The target was the DUF2158 domain-containing protein from Kushneria.

Target sequence: MDEQIAEGYMVKLKSGGPIMVVESVEQRDVSCVWFDKDQNLQHARFKLGTLVVQDAGASQHGPINL

Starting antibody Fv, numbered sequentially along each chain: VH: QVQLVQSGAEVKKPGSSVKVSCKASGGSISNSAISWVRQAPGQGLEWMGWIVSLLGMTNYAQKFQGRVIITADESSNTAYMELNSLKSEDTAVYYCAKGLEIYESPRYSRFSGALAIWGQGTMVTVSS VL: DIVLTQTPLSLPVSLGDQASISCRSSQSLLSSNGSNNLHWYLQKPGQSPKLLIYKVSNRFSGVPDRFSGSGSGTDFTLKISRVEAEDLGVYFCSQSLPFTEGTFGAGTKLELK

Modelled complex:
Amino acid sequence: MDEQIAEGYMVKLKSGGPIMVVESVEQRDVSCVWFDKDQNLQHARFKLGTLVVQDAGASQHGPINL
Amino acid sequence: QVQLVQSGAEVKKPGSSVKVSCKASGGSISNSAISWVRQAPGQGLEWMGWIVSLLGMTNYAQKFQGRVIITADESSNTAYMELNSLKSEDTAVYYCAKGLEIYESPRYSRFSGALAIWGQGTMVTVSS
Amino acid sequence: DIVLTQTPLSLPVSLGDQASISCRSSQSLLSSNGSNNLHWYLQKPGQSPKLLIYKVSNRFSGVPDRFSGSGSGTDFTLKISRVEAEDLGVYFCSQSLPFTEGTFGAGTKLELK
């Protein structure tokens, strides 16, 4: 059962990993952006079913915990 | 292809503020770092700071901390740099720039920290 | 606070010469993942800077293969095998990390003798 995911949501992989922010959703592909543990800016697309929502619907204008 | 177009030249008095805009086309500004770099006449390049607006994060050079405010408006796809308490030594060309995205695969990329796309520059002159 | 020191500050050449520009970092730029975050830019008069080389040795799209970069840790070099007129201008090295202050070297002016 897939999570409801939209732009600005905070997500992570069900297997673990960093908290990411959703840039866009195209059908079942979810584009995510985050800083990794080495402080590099990353962008990747994941299948919708691999993600779990951390905080629903948060605005990304100045969020505290990314 | 991403392009960055900046606002026009400005002449300012000492003690005032300036706000330079940087509008992107052909791509979003929200998912990458937009950096601001200045260059005084005849001088080298000086990094001022960056914003990653989708992540709500900014970083400012220590020299400008407290005087610079970098923001973005996702609806207009525009980044802004505001510099307050202007002095004559703030006379410079101000550039915005977008980081180079390196694709490791069709589904994964990272940003190298290099600045691949530069605006045309905005001359700000601070004089009495 | 990472300081990048470029040498020479002025490099007079004849067309067709080899050119070599040094950039030395006050701290190692080698990250935990084995890469070095050192980049090179060229600025021609009246123009915005343009990216030449990213992460030490990778030529940016459209950059001729006469440009090459090398180095690791604290010592880096940009080489131009045969200088052409379009190569004249000011070369900057730069480092950038997302959570630290980015910096530029002071520049090296490549100019005709």

All structures and effects described here were computed, and none was measured in the laboratory.

The first mutant combined heavy-chain L54I and G99A with light-chain E101P, and was predicted to be harmless. In CDR-H2, Leu54 had rested against target Val21, Glu23 and Val33, whereas isoleucine kept only Val33 and reached Glu7. Heavy-chain Val52 also lost touch with target Phe35. The other two positions made no lasting contact in either form. With nothing gained, the starting sequence remained the working design.

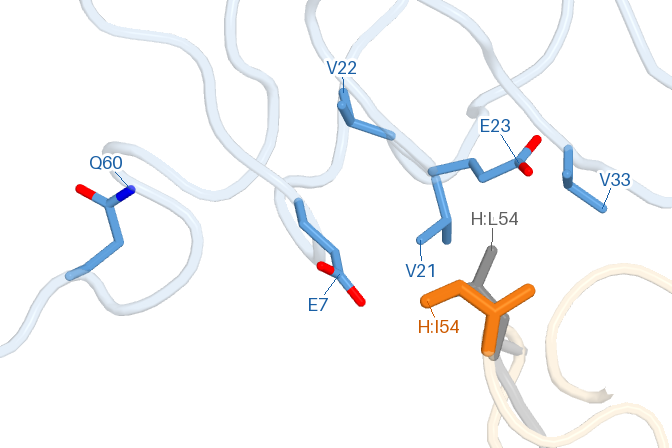
Heavy-chain L54I near target Glu7, Val21, Glu23 and Val33, with the old side chain in gray, the new one in orange and target residues in blue. In every panel, a dashed line is a polar contact in that particular model; the description keeps to bonds found in a majority of the models.

Heavy-chain N31D with P106F ranked worse. Asn31, in CDR-H1, had hydrogen-bonded to target Glu23, while Pro106, in CDR-H3, only grazed Arg45. The mutant could not be placed reliably, so its contacts were unknown. Aspartate may have been unfavorable because it replaced a hydrogen-bond donor with a negative charge beside a glutamate.

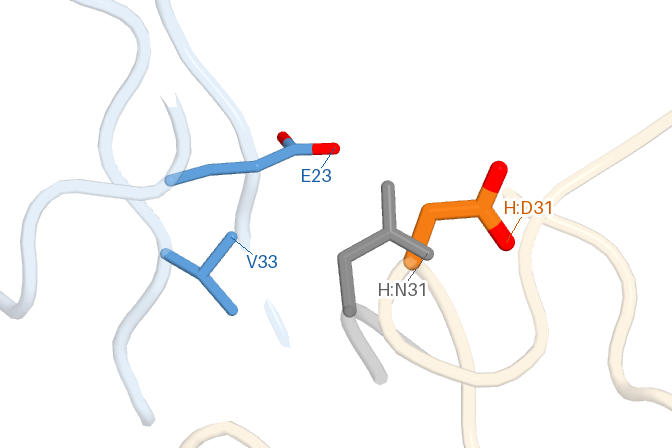
Heavy-chain N31D, overlaid on the earlier pose, with target Glu23 and Val33.

Three CDR-H3 mutations, heavy-chain E101W, Y108D and F111V, were together predicted to impair binding. Glu101 had been at the fringe of target His43, Tyr108 had hydrogen-bonded to Gln42, and Phe111 had lain against Leu41, joined to it by a main-chain hydrogen bond. No dependable model emerged, and the loss could not be assigned to any one change.

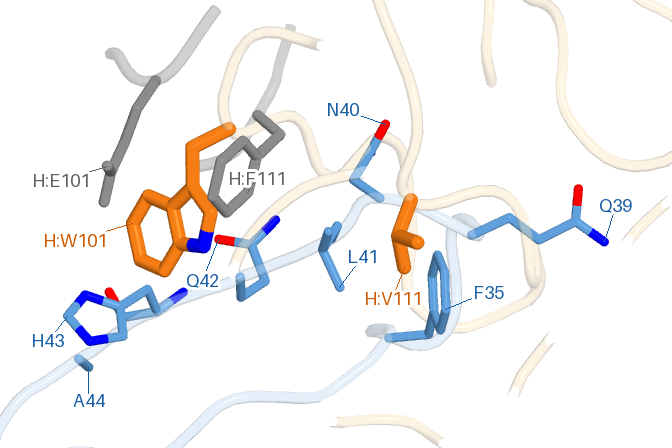
Heavy-chain E101W and F111V, overlaid on the earlier pose, near target Leu41, Gln42 and His43.

When heavy-chain N31D was paired with R110Y, predicted affinity fell. Arg110 had only brushed target Leu41 and Gln42, and the new binding geometry was uncertain. A second decline with Asp31 was consistent with repulsion from target Glu23, although the tyrosine could also have contributed.

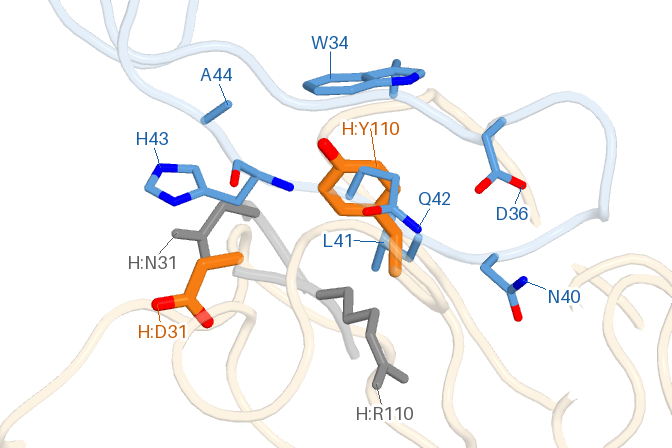
Heavy-chain R110Y and N31D, overlaid on the earlier pose, with target residues including Leu41 and Gln42.

The heavy-chain pair L54F and P106I was predicted to be harmful, and gave no trustworthy complex. Since isoleucine had been tolerated at position 54, the patch of target Val21, Glu23 and Val33 may suit an aliphatic side chain better than a bulky ring. Alternatively, losing Pro106 may have loosened CDR-H3.

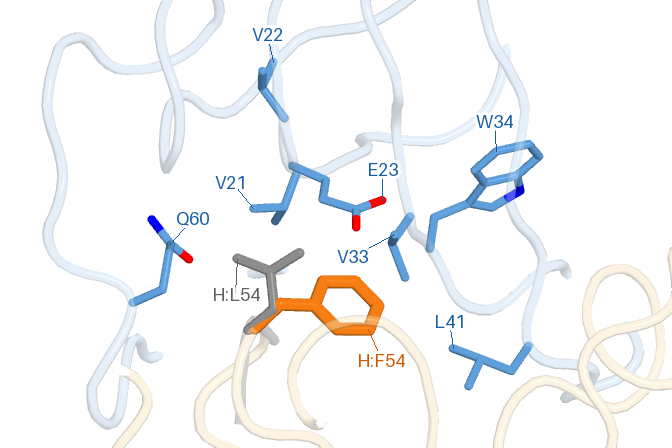
Heavy-chain L54F, overlaid on the earlier pose, near target Val21, Glu23 and Val33.

A mutant carrying heavy-chain N31H and W50L also ranked worse. It altered the hydrogen-bond partner of target Glu23 and removed a CDR-H2 tryptophan that had leaned on target Phe35. A smaller leucine might cover that ring less well, but the modelled placement was too doubtful to tell.

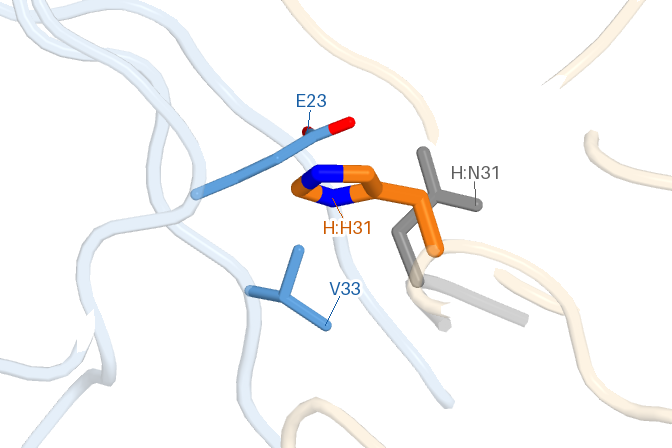
Heavy-chain N31H, overlaid on the earlier pose, beside target Glu23 and Val33.

Heavy-chain F111M alone left predicted affinity about the same and was not kept. Its contacts could not be established. The result nevertheless suggested that the aromatic ring was dispensable, perhaps because the hydrogen bond to target Leu41 used the main chain, which methionine could supply equally well.

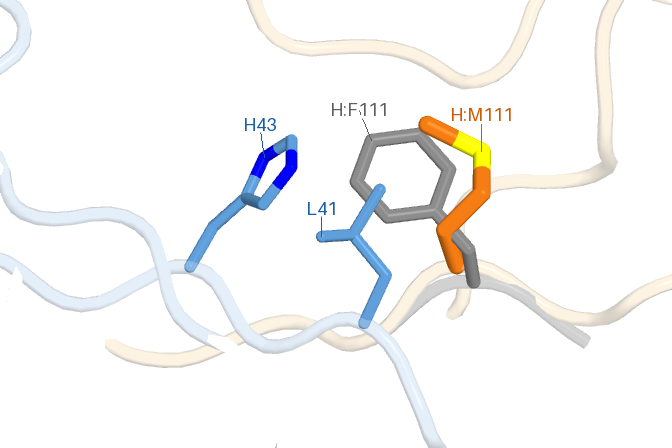
Heavy-chain F111M with target Leu41 and His43.

Heavy-chain E101S and R107Y were jointly predicted to diminish binding. Arg107 had formed a salt bridge with target Asp29 and a main-chain hydrogen bond with Arg45, despite lying near the positive charges of Arg45 and Lys47. Tyrosine could not preserve the salt bridge, which may have mattered more than relief from repulsion. The pose was unresolved, however, and the loss of Glu101 near target His43 was another possible cause.

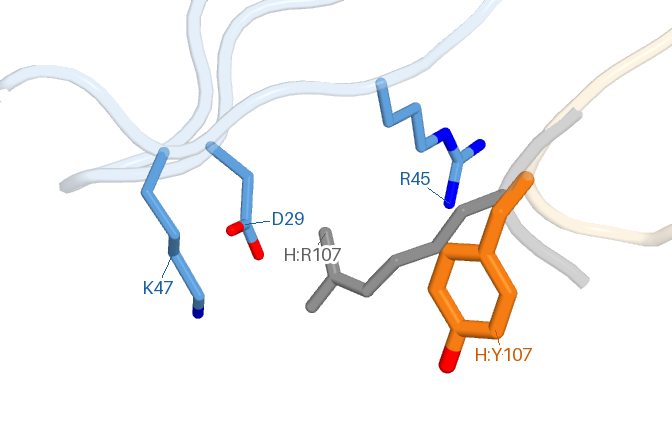
Heavy-chain R107Y near target Asp29, Arg45 and Lys47.

The next mutant joined heavy-chain N31R and Y108H to light-chain L97E, and predicted affinity rose. Where Asn31 had reached only target Glu23, the longer, positively charged arginine formed a salt bridge with it, hydrogen-bonded to His43 and touched Val33. His108 preserved the tyrosine's hydrogen bond to target Gln42 but nestled against Ala44. Light-chain position 97 had no persistent contact before or after, and heavy-chain Val52 lost its contact with target Phe35. Charge complementarity at Glu23 was a plausible source of the gain, though not an isolated one. All three mutations entered the working design.

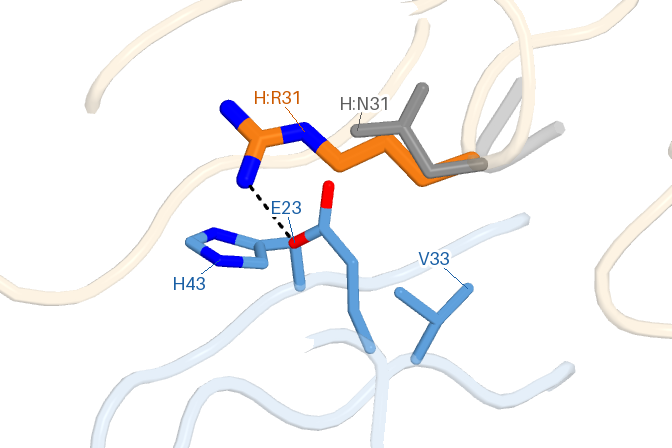
Heavy-chain N31R with target Glu23, Val33 and His43.

Against this new working design, heavy-chain R31Y, V52I and E101G ranked far worse. Tyrosine removed the charge paired with target Glu23, isoleucine added bulk where Val52 met Leu41, and glycine probably made CDR-H3 more flexible. Without a credible structure, the lost salt bridge was only one candidate explanation.

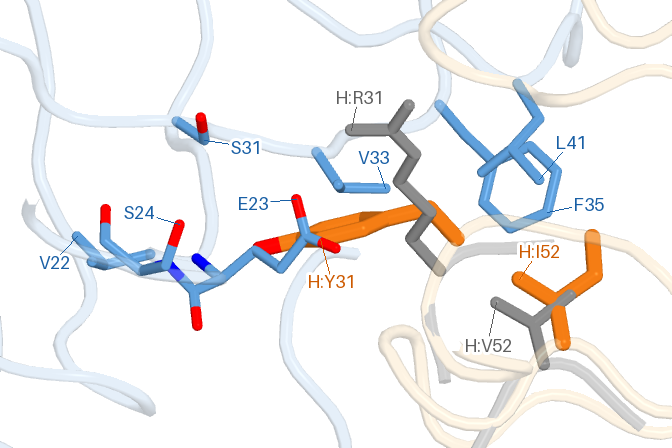
Heavy-chain R31Y and V52I, overlaid on the earlier pose, near target Glu23, Val33, Phe35 and Leu41.

Predicted affinity also fell steeply with heavy-chain R31S, S109D and R110Y. Serine at position 31 was uncharged and probably too short to span target Glu23 and His43. Ser109 had held His43 through both a main-chain and a side-chain hydrogen bond, which aspartate may have disturbed. The mutant's position on the target again remained unclear.

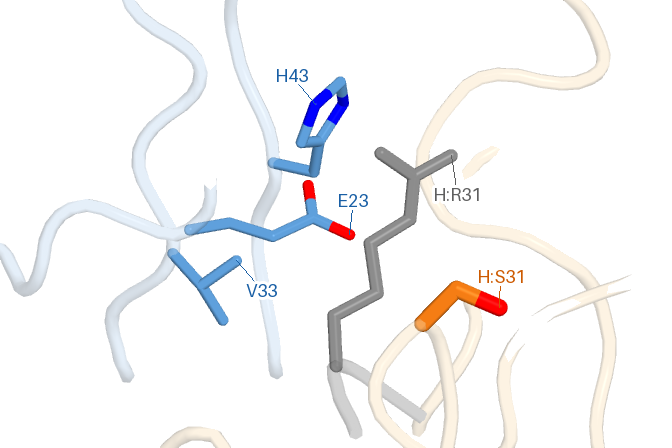
Heavy-chain R31S, overlaid on the earlier pose, with target Glu23, Val33 and His43.

On its own, heavy-chain S109N was predicted to impair binding severely. No reliable pose was obtained, but here the loss belonged to a single mutation. Together with the preceding aspartate mutant, it suggested that the site beside target His43 needed the small hydroxyl side chain of serine, and that a larger polar group was no substitute.

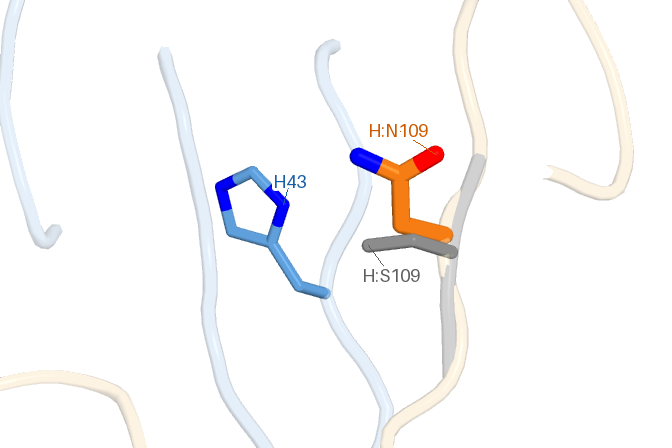
Heavy-chain S109N beside target His43.

Another single mutation, heavy-chain L55P, ranked far below the working design. Leu55 had covered the hydrophobic surface formed by target Val21, Val33 and Phe35. Proline has less reach and constrains the backbone, so it may have both uncovered this patch and distorted CDR-H2, although no convincing model was available to show it.

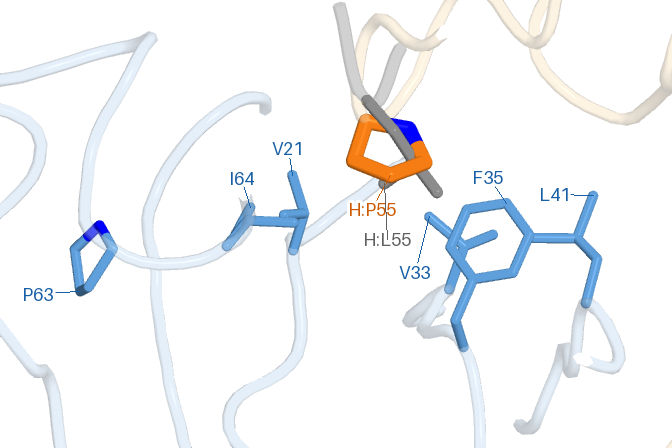
Heavy-chain L55P near target Val21, Val33 and Phe35.

Light-chain F99K, in CDR-L3, was predicted to be harmless. Phe99 had sat against target Phe35 and Gln39, whereas lysine lay against Asp38. The binder shifted, and heavy-chain Trp50 picked up contact with target Phe35. These new contacts may have offset the lost ones, and the working design was left unchanged.

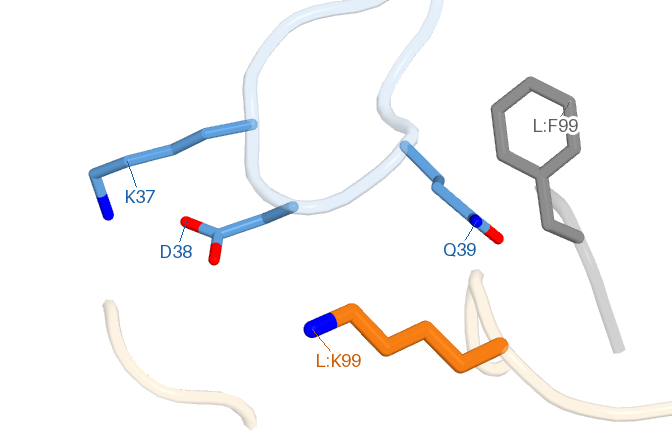
Light-chain F99K, with the earlier binder overlaid on the new pose, near target Lys37, Asp38 and Gln39.

Reverting two heavy-chain positions through R31N and H108Y, while keeping light-chain Glu97, was predicted to diminish binding. Asn31 recovered its hydrogen bond to target Glu23 but lacked the salt bridge and the reach to His43 and Val33. Tyr108 still hydrogen-bonded to target Gln42 and lay against Trp34 and Gln42 instead of Ala44. Heavy-chain Leu55 gained contact with Trp34, while Ser109 lost its side-chain bond to His43. The earlier gain therefore appeared to depend on Arg31, His108 or both, and these were retained.

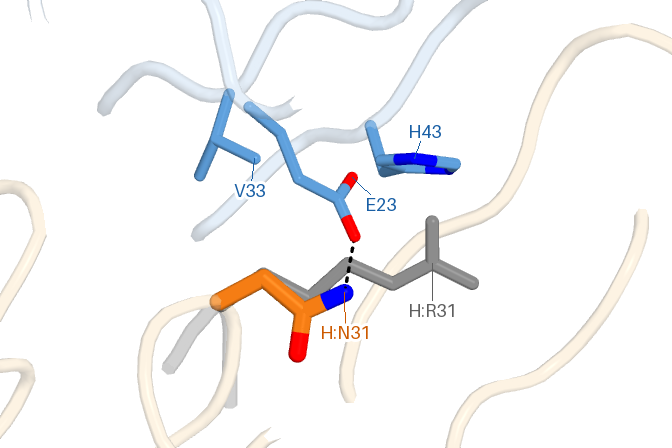
Heavy-chain R31N with target Glu23, Val33 and His43.

Heavy-chain S112E was predicted to boost binding and was adopted into the working design. Neither serine nor glutamate at this CDR-H3 position made a stable contact with the target, and the only other change was that heavy-chain Arg31 no longer touched target Val33. The contacts did not explain the improvement.

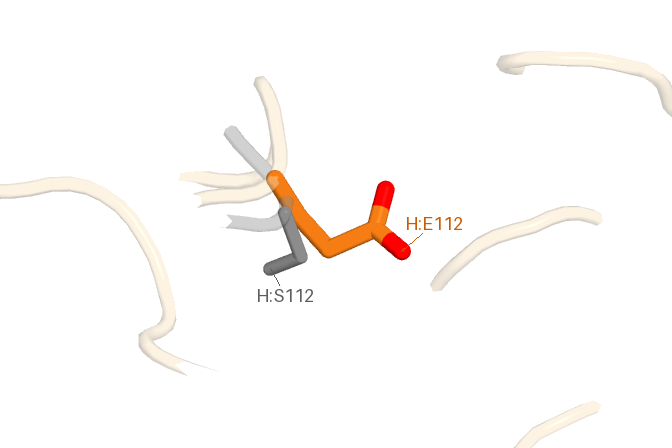
Heavy-chain S112E, with no target residue close enough to be drawn.

Heavy-chain F111E combined with light-chain F99I ranked better, and both were kept. Glu111 maintained the main-chain hydrogen bond and the packing with target Leu41, supporting the view that no ring was needed there. Ile99 stayed against target Gln39 but gave up Phe35. Target His43 meanwhile gained a hydrogen bond from heavy-chain Glu101 and another, involving the backbone, with Arg31. This richer network may have accounted for the gain, but the two mutations were not separated.

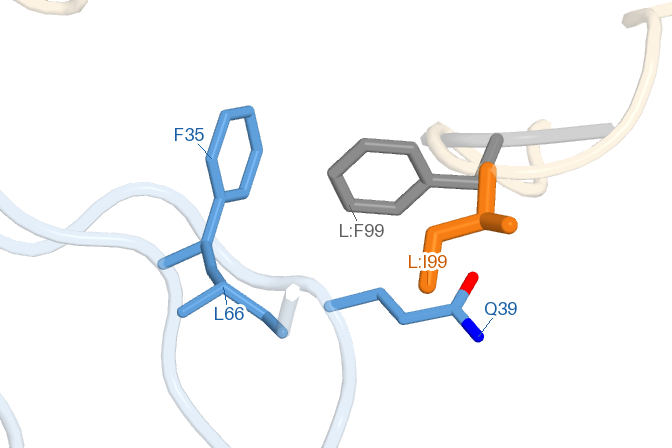
Light-chain F99I near target Phe35, Gln39 and Leu66.

That mutant was the best design overall and ranked far better than the start, with an interface modelled at moderate confidence. It carried heavy-chain N31R, Y108H, F111E and S112E, and light-chain L97E and F99I.

Final sequence: VH: QVQLVQSGAEVKKPGSSVKVSCKASGGSISRSAISWVRQAPGQGLEWMGWIVSLLGMTNYAQKFQGRVIITADESSNTAYMELNSLKSEDTAVYYCAKGLEIYESPRHSREEGALAIWGQGTMVTVSS VL: DIVLTQTPLSLPVSLGDQASISCRSSQSLLSSNGSNNLHWYLQKPGQSPKLLIYKVSNRFSGVPDRFSGSGSGTDFTLKISRVEAEDLGVYFCSQSEPITEGTFGAGTKLELK

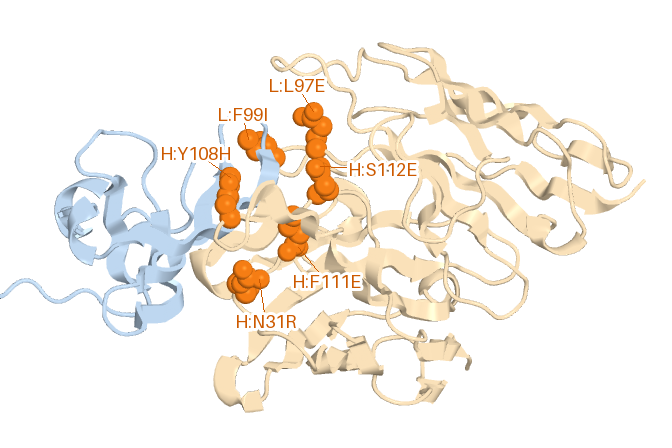
The whole final complex, with the target in pale blue, the binder in pale orange and the side chains that differ from the start as orange spheres.

Taken together, the predictions favored a binder that covered the target's hydrophobic strand surface and paired with the strand running from Leu41 to Arg45. Heavy-chain Leu54 and Leu55 supplied aliphatic cover for target Val21 and Val33, while Trp50, Val52, Leu55 and Met57 gathered around target Phe35 with light-chain Pro98. In CDR-H3, heavy-chain positions 107, 109 and 111 made main-chain hydrogen bonds to target Arg45, His43 and Leu41, respectively. The preferred heavy-chain side chains were arginine at 31 and 107, opposite target Glu23 and Asp29, a small serine at 109 and glutamate at 101 beside His43, and histidine at 108 to bond with Gln42. Heavy-chain 111 and light-chain 99 did not require aromatic residues, and heavy-chain 112 favored glutamate for reasons that remained unclear.

The clearest changes to avoid were proline at heavy-chain 55 and enlargement of heavy-chain Ser109 to asparagine, each predicted to be very harmful alone. On weaker evidence from combined mutations, the predictions also disfavored an acidic residue facing target Glu23 and, in the heavy chain, the loss of Arg31, Arg107, Trp50 or Pro106, or a bulky ring at position 54.